# Designing a minibinder against a MobB domain-containing protein

Our target was the molybdopterin-guanine dinucleotide biosynthesis protein B (MobB) domain-containing protein from Pseudomonadota.

Target sequence: MTMSTLPLLGFAAWSGTGKTTLLVQLIPLLKNRGLRIAMIKHAHHAFDVDKPGKDSFELRKAGAAQMLIASRHRFALMVDEQEPHEPDLWTLVEHLDPARSDLILVEGFKSECFPKIELHRPSLGQPLLHPDDPDIIAVATDAPDSLNAHLPVLDLNDPEAIAQFILEWIPAREHPLPQAQQVGRI

Starting binder: MSSDSDLTEEEFKELAREWARENYGDDADVTFIDSSSSDYMSRLVAEVKKGGKKYVYVFFVRKR

Predicted complex (target, then binder):
Amino acid sequence: MTMSTLPLLGFAAWSGTGKTTLLVQLIPLLKNRGLRIAMIKHAHHAFDVDKPGKDSFELRKAGAAQMLIASRHRFALMVDEQEPHEPDLWTLVEHLDPARSDLILVEGFKSECFPKIELHRPSLGQPLLHPDDPDIIAVATDAPDSLNAHLPVLDLNDPEAIAQFILEWIPAREHPLPQAQQVGRI
Amino acid sequence: MSSDSDLTEEEFKELAREWARENYGDDADVTFIDSSSSDYMSRLVAEVKKGGKKYVYVFFVRKR
């Protein structure tokens, strides 16, 4: 019997600090180290991933409660909530396939209790988050020499060092991946 | 490879506790945050605490 395990790690920052920019740099580095990344993002406003005029958009606007679109390259499921509500992180995790991932990265949900790396740019004038959030495990900043914190301080301009921190934070893989250790990583 | 055996929720929680002991030691504290089960997959979300550090893991067991 095989049990799959996925660590979950978040990123917390004030708006405009560069969470998405860092993640776009970080994901390829983690992938090159053999990790398949699953992403969860909390969007605070209504959003569409499709555009007016596309078949999927028109079918959703016509009232389809779920829209699954697929090609040989990818698929996407869009579920329109009948009653709008704040998403629940743990319910969202249900949509992830463990055969496709080794690490869950979360952008947003900063009020939820899970380990997070804070991004901080002193020039933006926003207060540090970690004094009030015990789930923050490190601070990535563009001024690492100016920050006096009891947590690990990472250089926001060195994504490789952040990737290394994440790899060291994940427990050693003492169980093999489910018979897929020789399968090419994407 | 996934197992086709059907686990009870308590059996699944015990597997997750065993995993935590193997990876973090016998003194690791495990708290379960969420669980769900479908026809294809059972899932647990757990917090693991060791030495003042906190980790969150999602555990999956494939059915059939």

Every structure and binding outcome here was predicted by computer, and none was measured.

## Around target Glu94 and Pro98

We began with S36G/M41Y. Binder Ser36 grazed target Glu94, and Met41 rested on target Pro98. Introduced into the binder, the pair improved predicted affinity and became the running best. Tyr41 stayed on the proline, which its ring may have covered better, though Gly36 could share the credit.

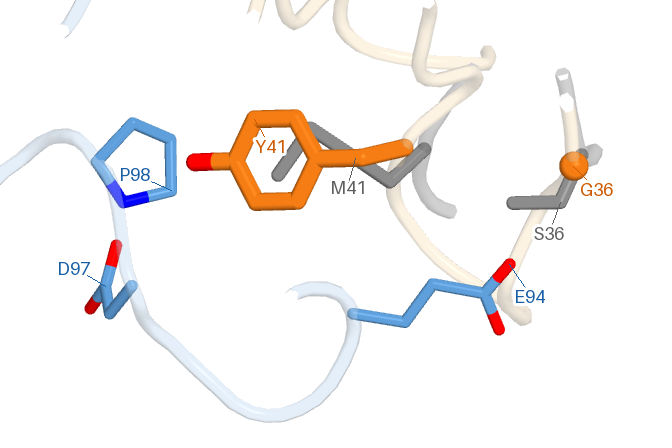
S36G/M41Y near target Glu94, Asp97 and Pro98, with old side chains gray, new ones orange and target residues blue. Here and below, any dashes link polar atoms that lie close in one sampled model; a bond that most other predictions lack is treated as absent in the text.

Next came F12L/N23K/R43Q/V45I. The old residues met, respectively, target Met3, Pro171 (faintly), Val93 and Glu94, and Trp90. The predicted call was weakened binding relative to the running best. Lys23 hydrogen-bonded to target Ala172's backbone, but the Met3 contact and the salt bridge to Glu94 disappeared. Either loss might have mattered.

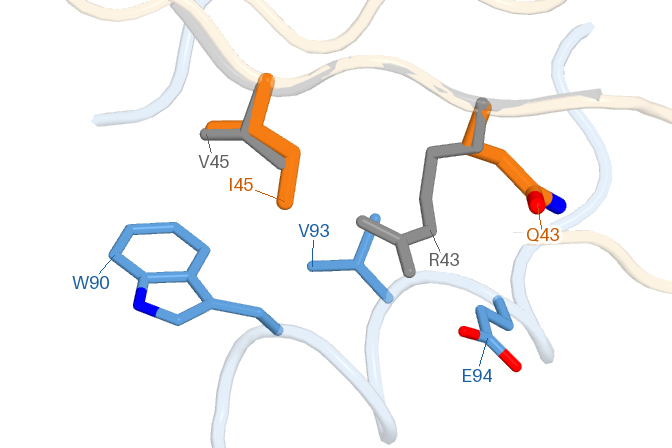
R43Q/V45I near target Trp90, Val93 and Glu94.

In D4E/A16M/D34S/R43M, binder Asp4 had no steady partner, Ala16 brushed target Met3, Asp34 met target Trp90, and Arg43 made that salt bridge. The predicted effect on binding was neutral. Met43 kept the packing against target Val93 and Glu94, suggesting that the charge was dispensable. The running best stood.

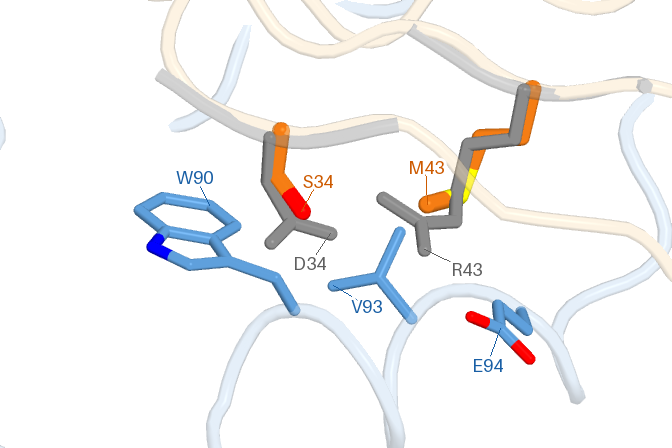
D34S/R43M near target Trp90, Val93 and Glu94.

D6N/S37E changed the binder's unengaged Asp6 and its Ser37, whose backbone hydrogen-bonded to target Glu94. With these substitutions, modelled binding appeared unaffected, and neither was kept. The hydrogen bond was lost, so it probably contributed little.

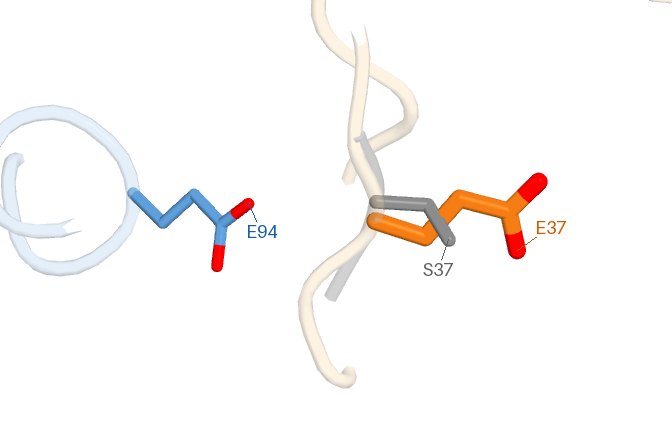
S37E beside target Glu94.

What about Y41E/V61T? Binder Tyr41 lay on target Pro98, and Val61 on target Met1 and Met3. This variant was expected to bind more weakly than the running best. Glu41 only skimmed the surface, and Thr61 kept just Met3. Lost nonpolar packing, or an acid near target Glu94, could explain it.

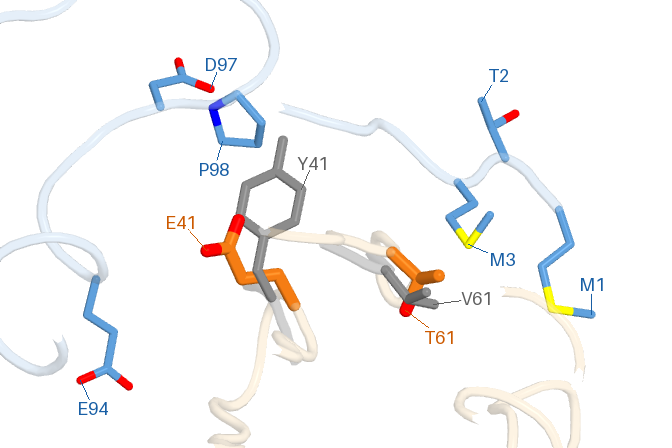
Y41E/V61T near target Met1, Met3, Glu94 and Pro98.

## The paired strands and their flanks

Y55I/V56Q took us to the binder's third strand. Tyr55 touched target Trp169, while Val56 paired backbones with target Leu8 and met target Phe114 and Pro115. Together, the substitutions severely compromised predicted affinity. Yet the pairing survived, and Gln56 added a hydrogen bond to target Cys113's backbone. The contacts offered no clear explanation, though burying an amide among nonpolar groups may have been costly.

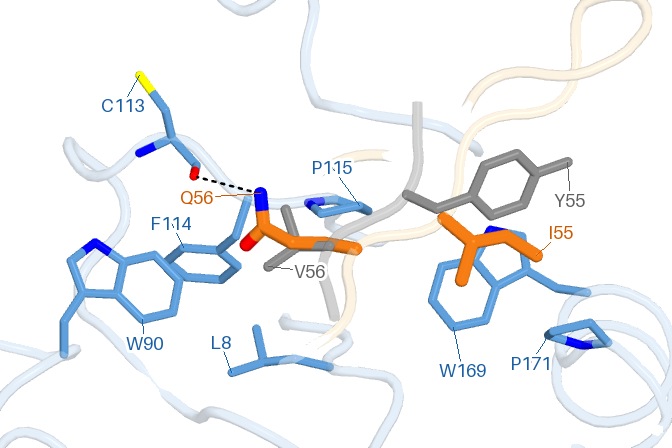
Y55I/V56Q near target Leu8, Cys113, Phe114, Pro115 and Trp169.

In S3D/Y41V/Y57F/V58I, binder Ser3 was free of steady contacts, Tyr41 covered target Pro98, Tyr57 met target Thr5, Pro7 and Pro171, and Val58 met target Val93 and Ile104. The computed call was weaker binding than the running best. Val41 disengaged, Phe57 lost Thr5, and Ile58 shifted to target Leu8 and Trp90. Several small misfits may have added up.

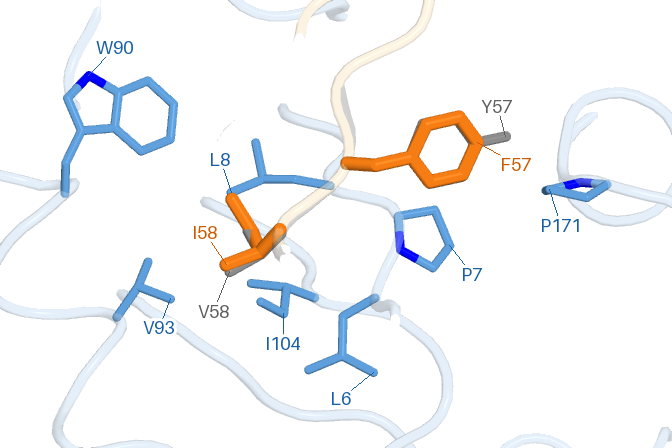
Y57F/V58I near target Pro7, Leu8, Trp90, Val93 and Ile104.

Then came M1L/L7P/S37E/R43V. Binder Met1 had no steady partner, Leu7 touched the target's Met1, and Ser37 and Arg43 made their polar contacts with target Glu94. The predicted effect on binding was positive, and this became the running best. Val43 lay against Glu94 without a salt bridge, while binder Val56 regained target Trp90 and binder Phe60 regained target Leu6. Valine favors strands and may have helped seat the sheet, but no substitution was tested alone.

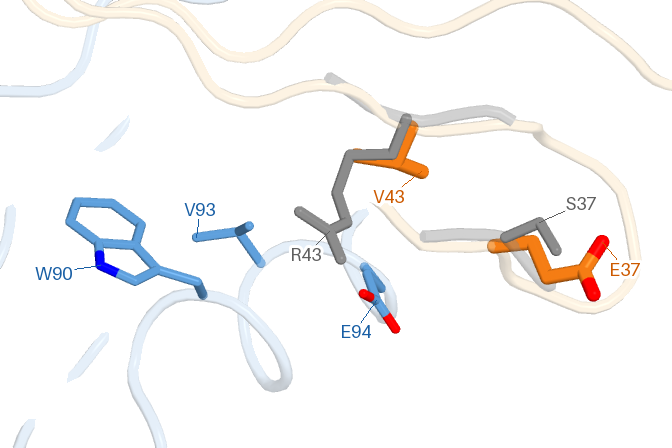
S37E/R43V near target Trp90, Val93 and Glu94.

K54Q/F60L altered binder Lys54, salt-bridged to target Asp135, and Phe60, nestled against target Leu6 and Pro98. In their presence, modelled binding appeared greatly diminished. Gln54 hydrogen-bonded to Asp135, and Leu60 kept the ring's partners. Perhaps leucine filled the space less well, although the lost charge was also a suspect.

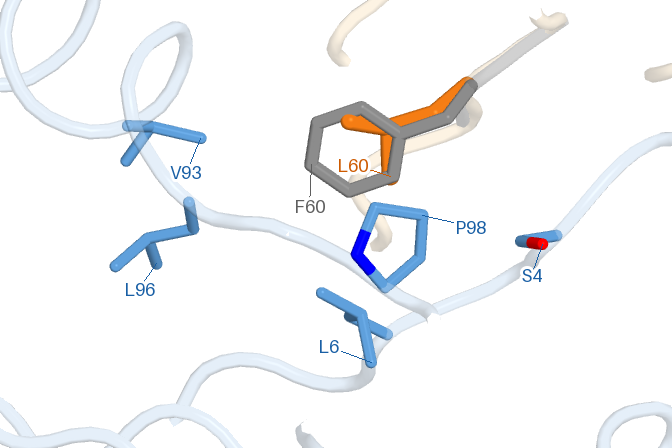
F60L near target Leu6, Val93, Leu96 and Pro98.

In F12Y/E37K/V58S/R62T, binder Phe12 touched target Met3 and Val58 met target Val93 and Ile104, while Glu37 and Arg62 grazed target Glu94 and Thr2, respectively. The variant was expected to bind far more weakly than the running best. Tyr12 moved to target Met1, and Thr62 hydrogen-bonded to Thr2. Ser58 kept its backbone pairing but lost its packing, which plausibly outweighed the new bonds.

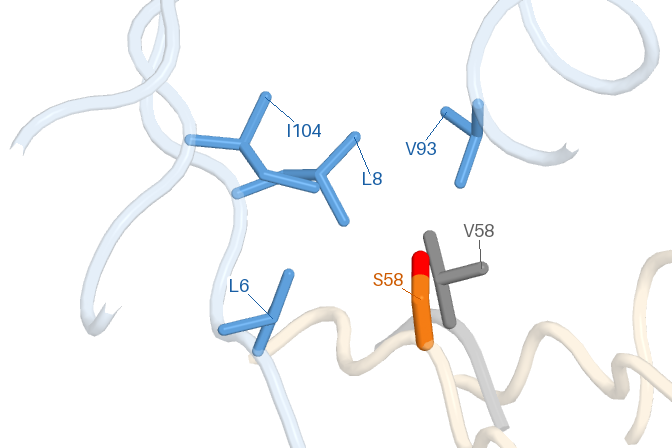
V58S near target Leu6, Leu8, Val93 and Ile104.

P7S/S38A/Y41L/Y57M followed. Binder Pro7 met target Met1, Ser38 brushed target Glu94, Tyr41 lay on target Pro98 and now hydrogen-bonded to target Asp97, and Tyr57 spanned target Thr5, Pro7 and Pro171. Once introduced, the substitutions badly compromised predicted affinity. The first three positions let go, and Met57 reached only target Leu6 and Pro7. Removing rings from proline surfaces was one likely cost.

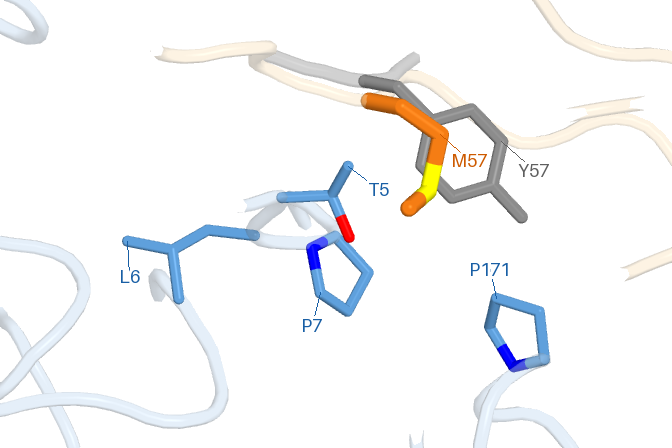
Y57M near target Thr5, Leu6, Pro7 and Pro171.

## From target Asp135 along the strand

A16S/K54L revisited binder Ala16, just within reach of target Met3, and Lys54, the partner of target Asp135. Predicted binding was essentially unchanged, and the running best stayed. Leu54 settled against target Phe114, Pro115 and Asp135, so packing apparently could replace the salt bridge. That shifted suspicion for the earlier K54Q/F60L result toward F60L.

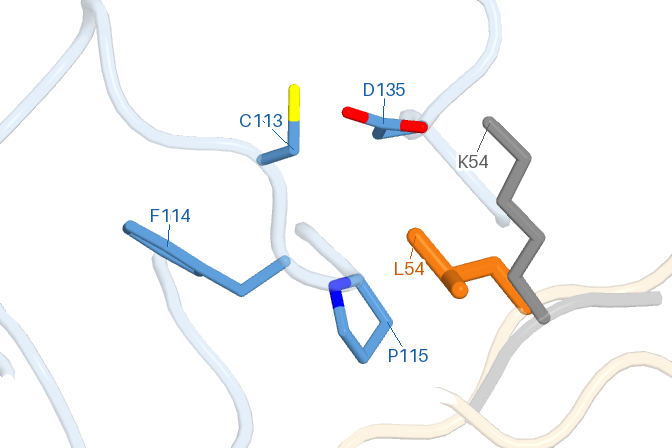
K54L near target Phe114, Pro115 and Asp135.

V58Y/F60W enlarged binder Val58, against target Val93 and Ile104, and Phe60, against target Leu6 and Pro98. The predicted effect on binding was strongly negative. The binder could not be placed reliably, so crowding was only a guess.

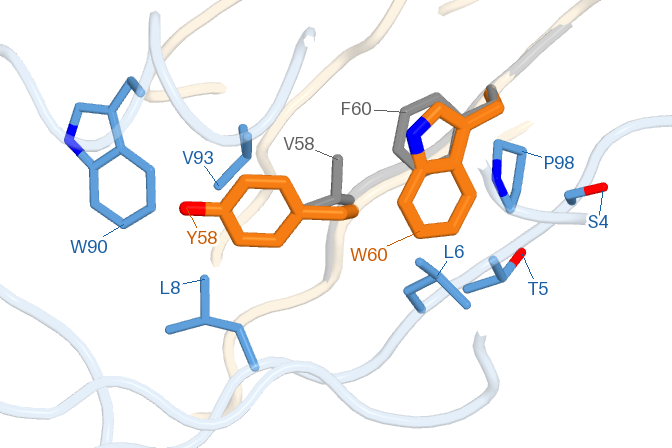
V58Y/F60W laid onto the earlier design's pose, near target Leu6, Trp90, Val93 and Pro98.

G36L/V58S changed binder Gly36, which skimmed target Glu94, and that same Val58. With this pair, modelled binding appeared sharply diminished. Leu36 reached target Trp90, but Ser58 again lost target Val93 and Ile104. Seeing this in different company strengthened the inference that the valine's packing mattered.

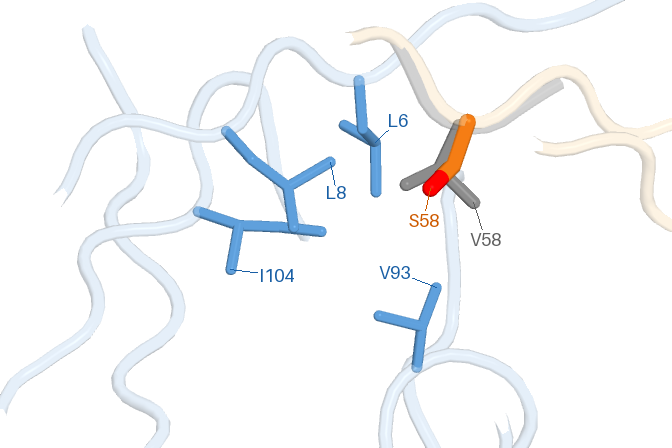
V58S beside target Leu6, Leu8, Val93 and Ile104.

F60I/R62K replaced the binder ring lying on target Leu6 and Pro98, and the arginine brushing target Thr2. The variant was expected to bind much more weakly than the running best. Both positions kept their partners, leaving the drop unexplained by contacts. As with leucine, I would suspect that isoleucine could not match phenylalanine's broad, flat face.

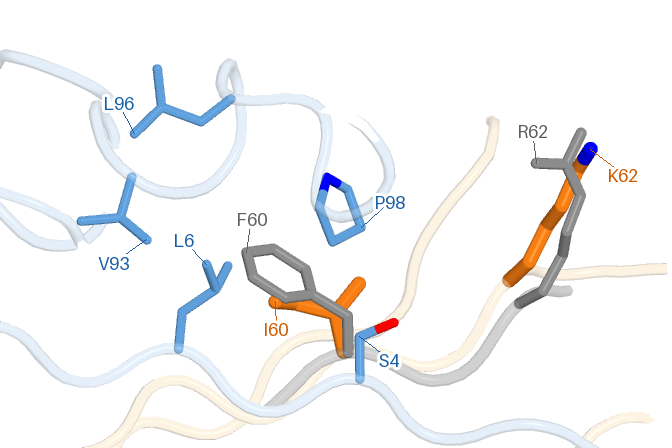
F60I/R62K near target Ser4, Leu6, Val93 and Pro98.

In Y24E/Y41R/V56F/R62K, binder Tyr24 and Arg62 lightly touched target Pro171 and Thr2, Tyr41 held target Asp97 and Pro98, and Val56 sat among target Trp90, Phe114 and Pro115. Introducing the set severely compromised predicted affinity. No trustworthy pose emerged. Phe56 may have been too bulky, but we could not separate the causes.

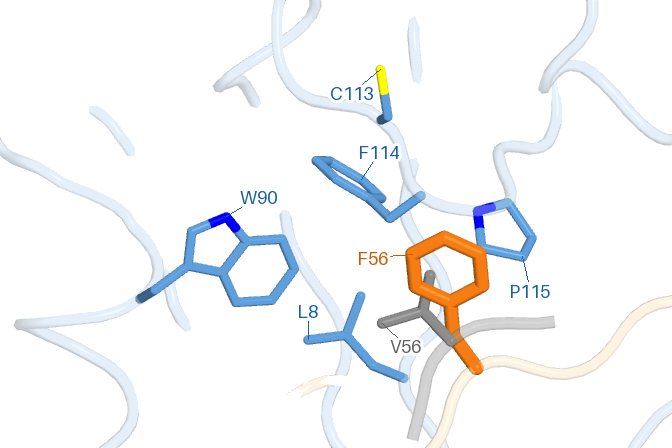
V56F near target Leu8, Trp90, Phe114 and Pro115.

## The whole interface

The overall best carried M1L/L7P/S36G/S37E/M41Y/R43V. It was predicted to bind far better than the starting design, with a confidently modelled interface.

Final binder: LSSDSDPTEEEFKELAREWARENYGDDADVTFIDSGESDYYSVLVAEVKKGGKKYVYVFFVRKR

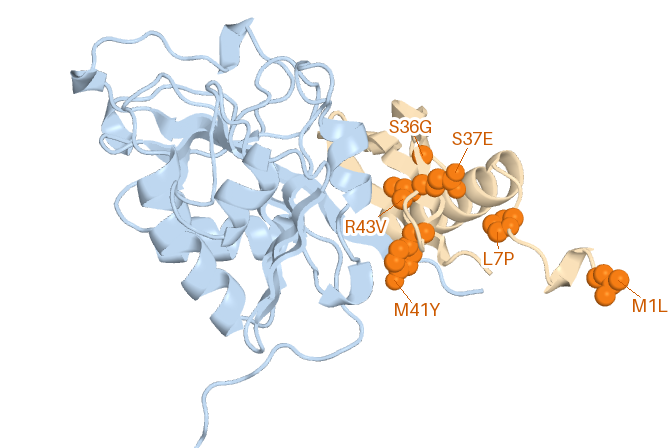
The final complex, with the target pale blue, the binder pale orange and side chains that differ from the start as orange spheres.

So what did this target want? The predictions favored a binder strand whose positions 56, 58 and 60 paired backbones with target Leu8, Leu6 and Ser4. They favored compact, nonpolar valines at 56 and 58, phenylalanine at 60, and tyrosines at 41 and 57 against target prolines. Around that core, binder Tyr55 met target Trp169, and binder Phe12, Leu15 and Trp19 gathered around target Met3.

Salt bridges looked negotiable: binder position 43 accepted valine or methionine, and 54 accepted leucine. The predictions argued against polar or larger side chains at 56 and 58, and against giving up the rings at 41, 57 and 60. Since substitutions always came in groups, these preferences remained inferences, but extra hydrogen bonds did not rescue designs that disturbed this nonpolar core.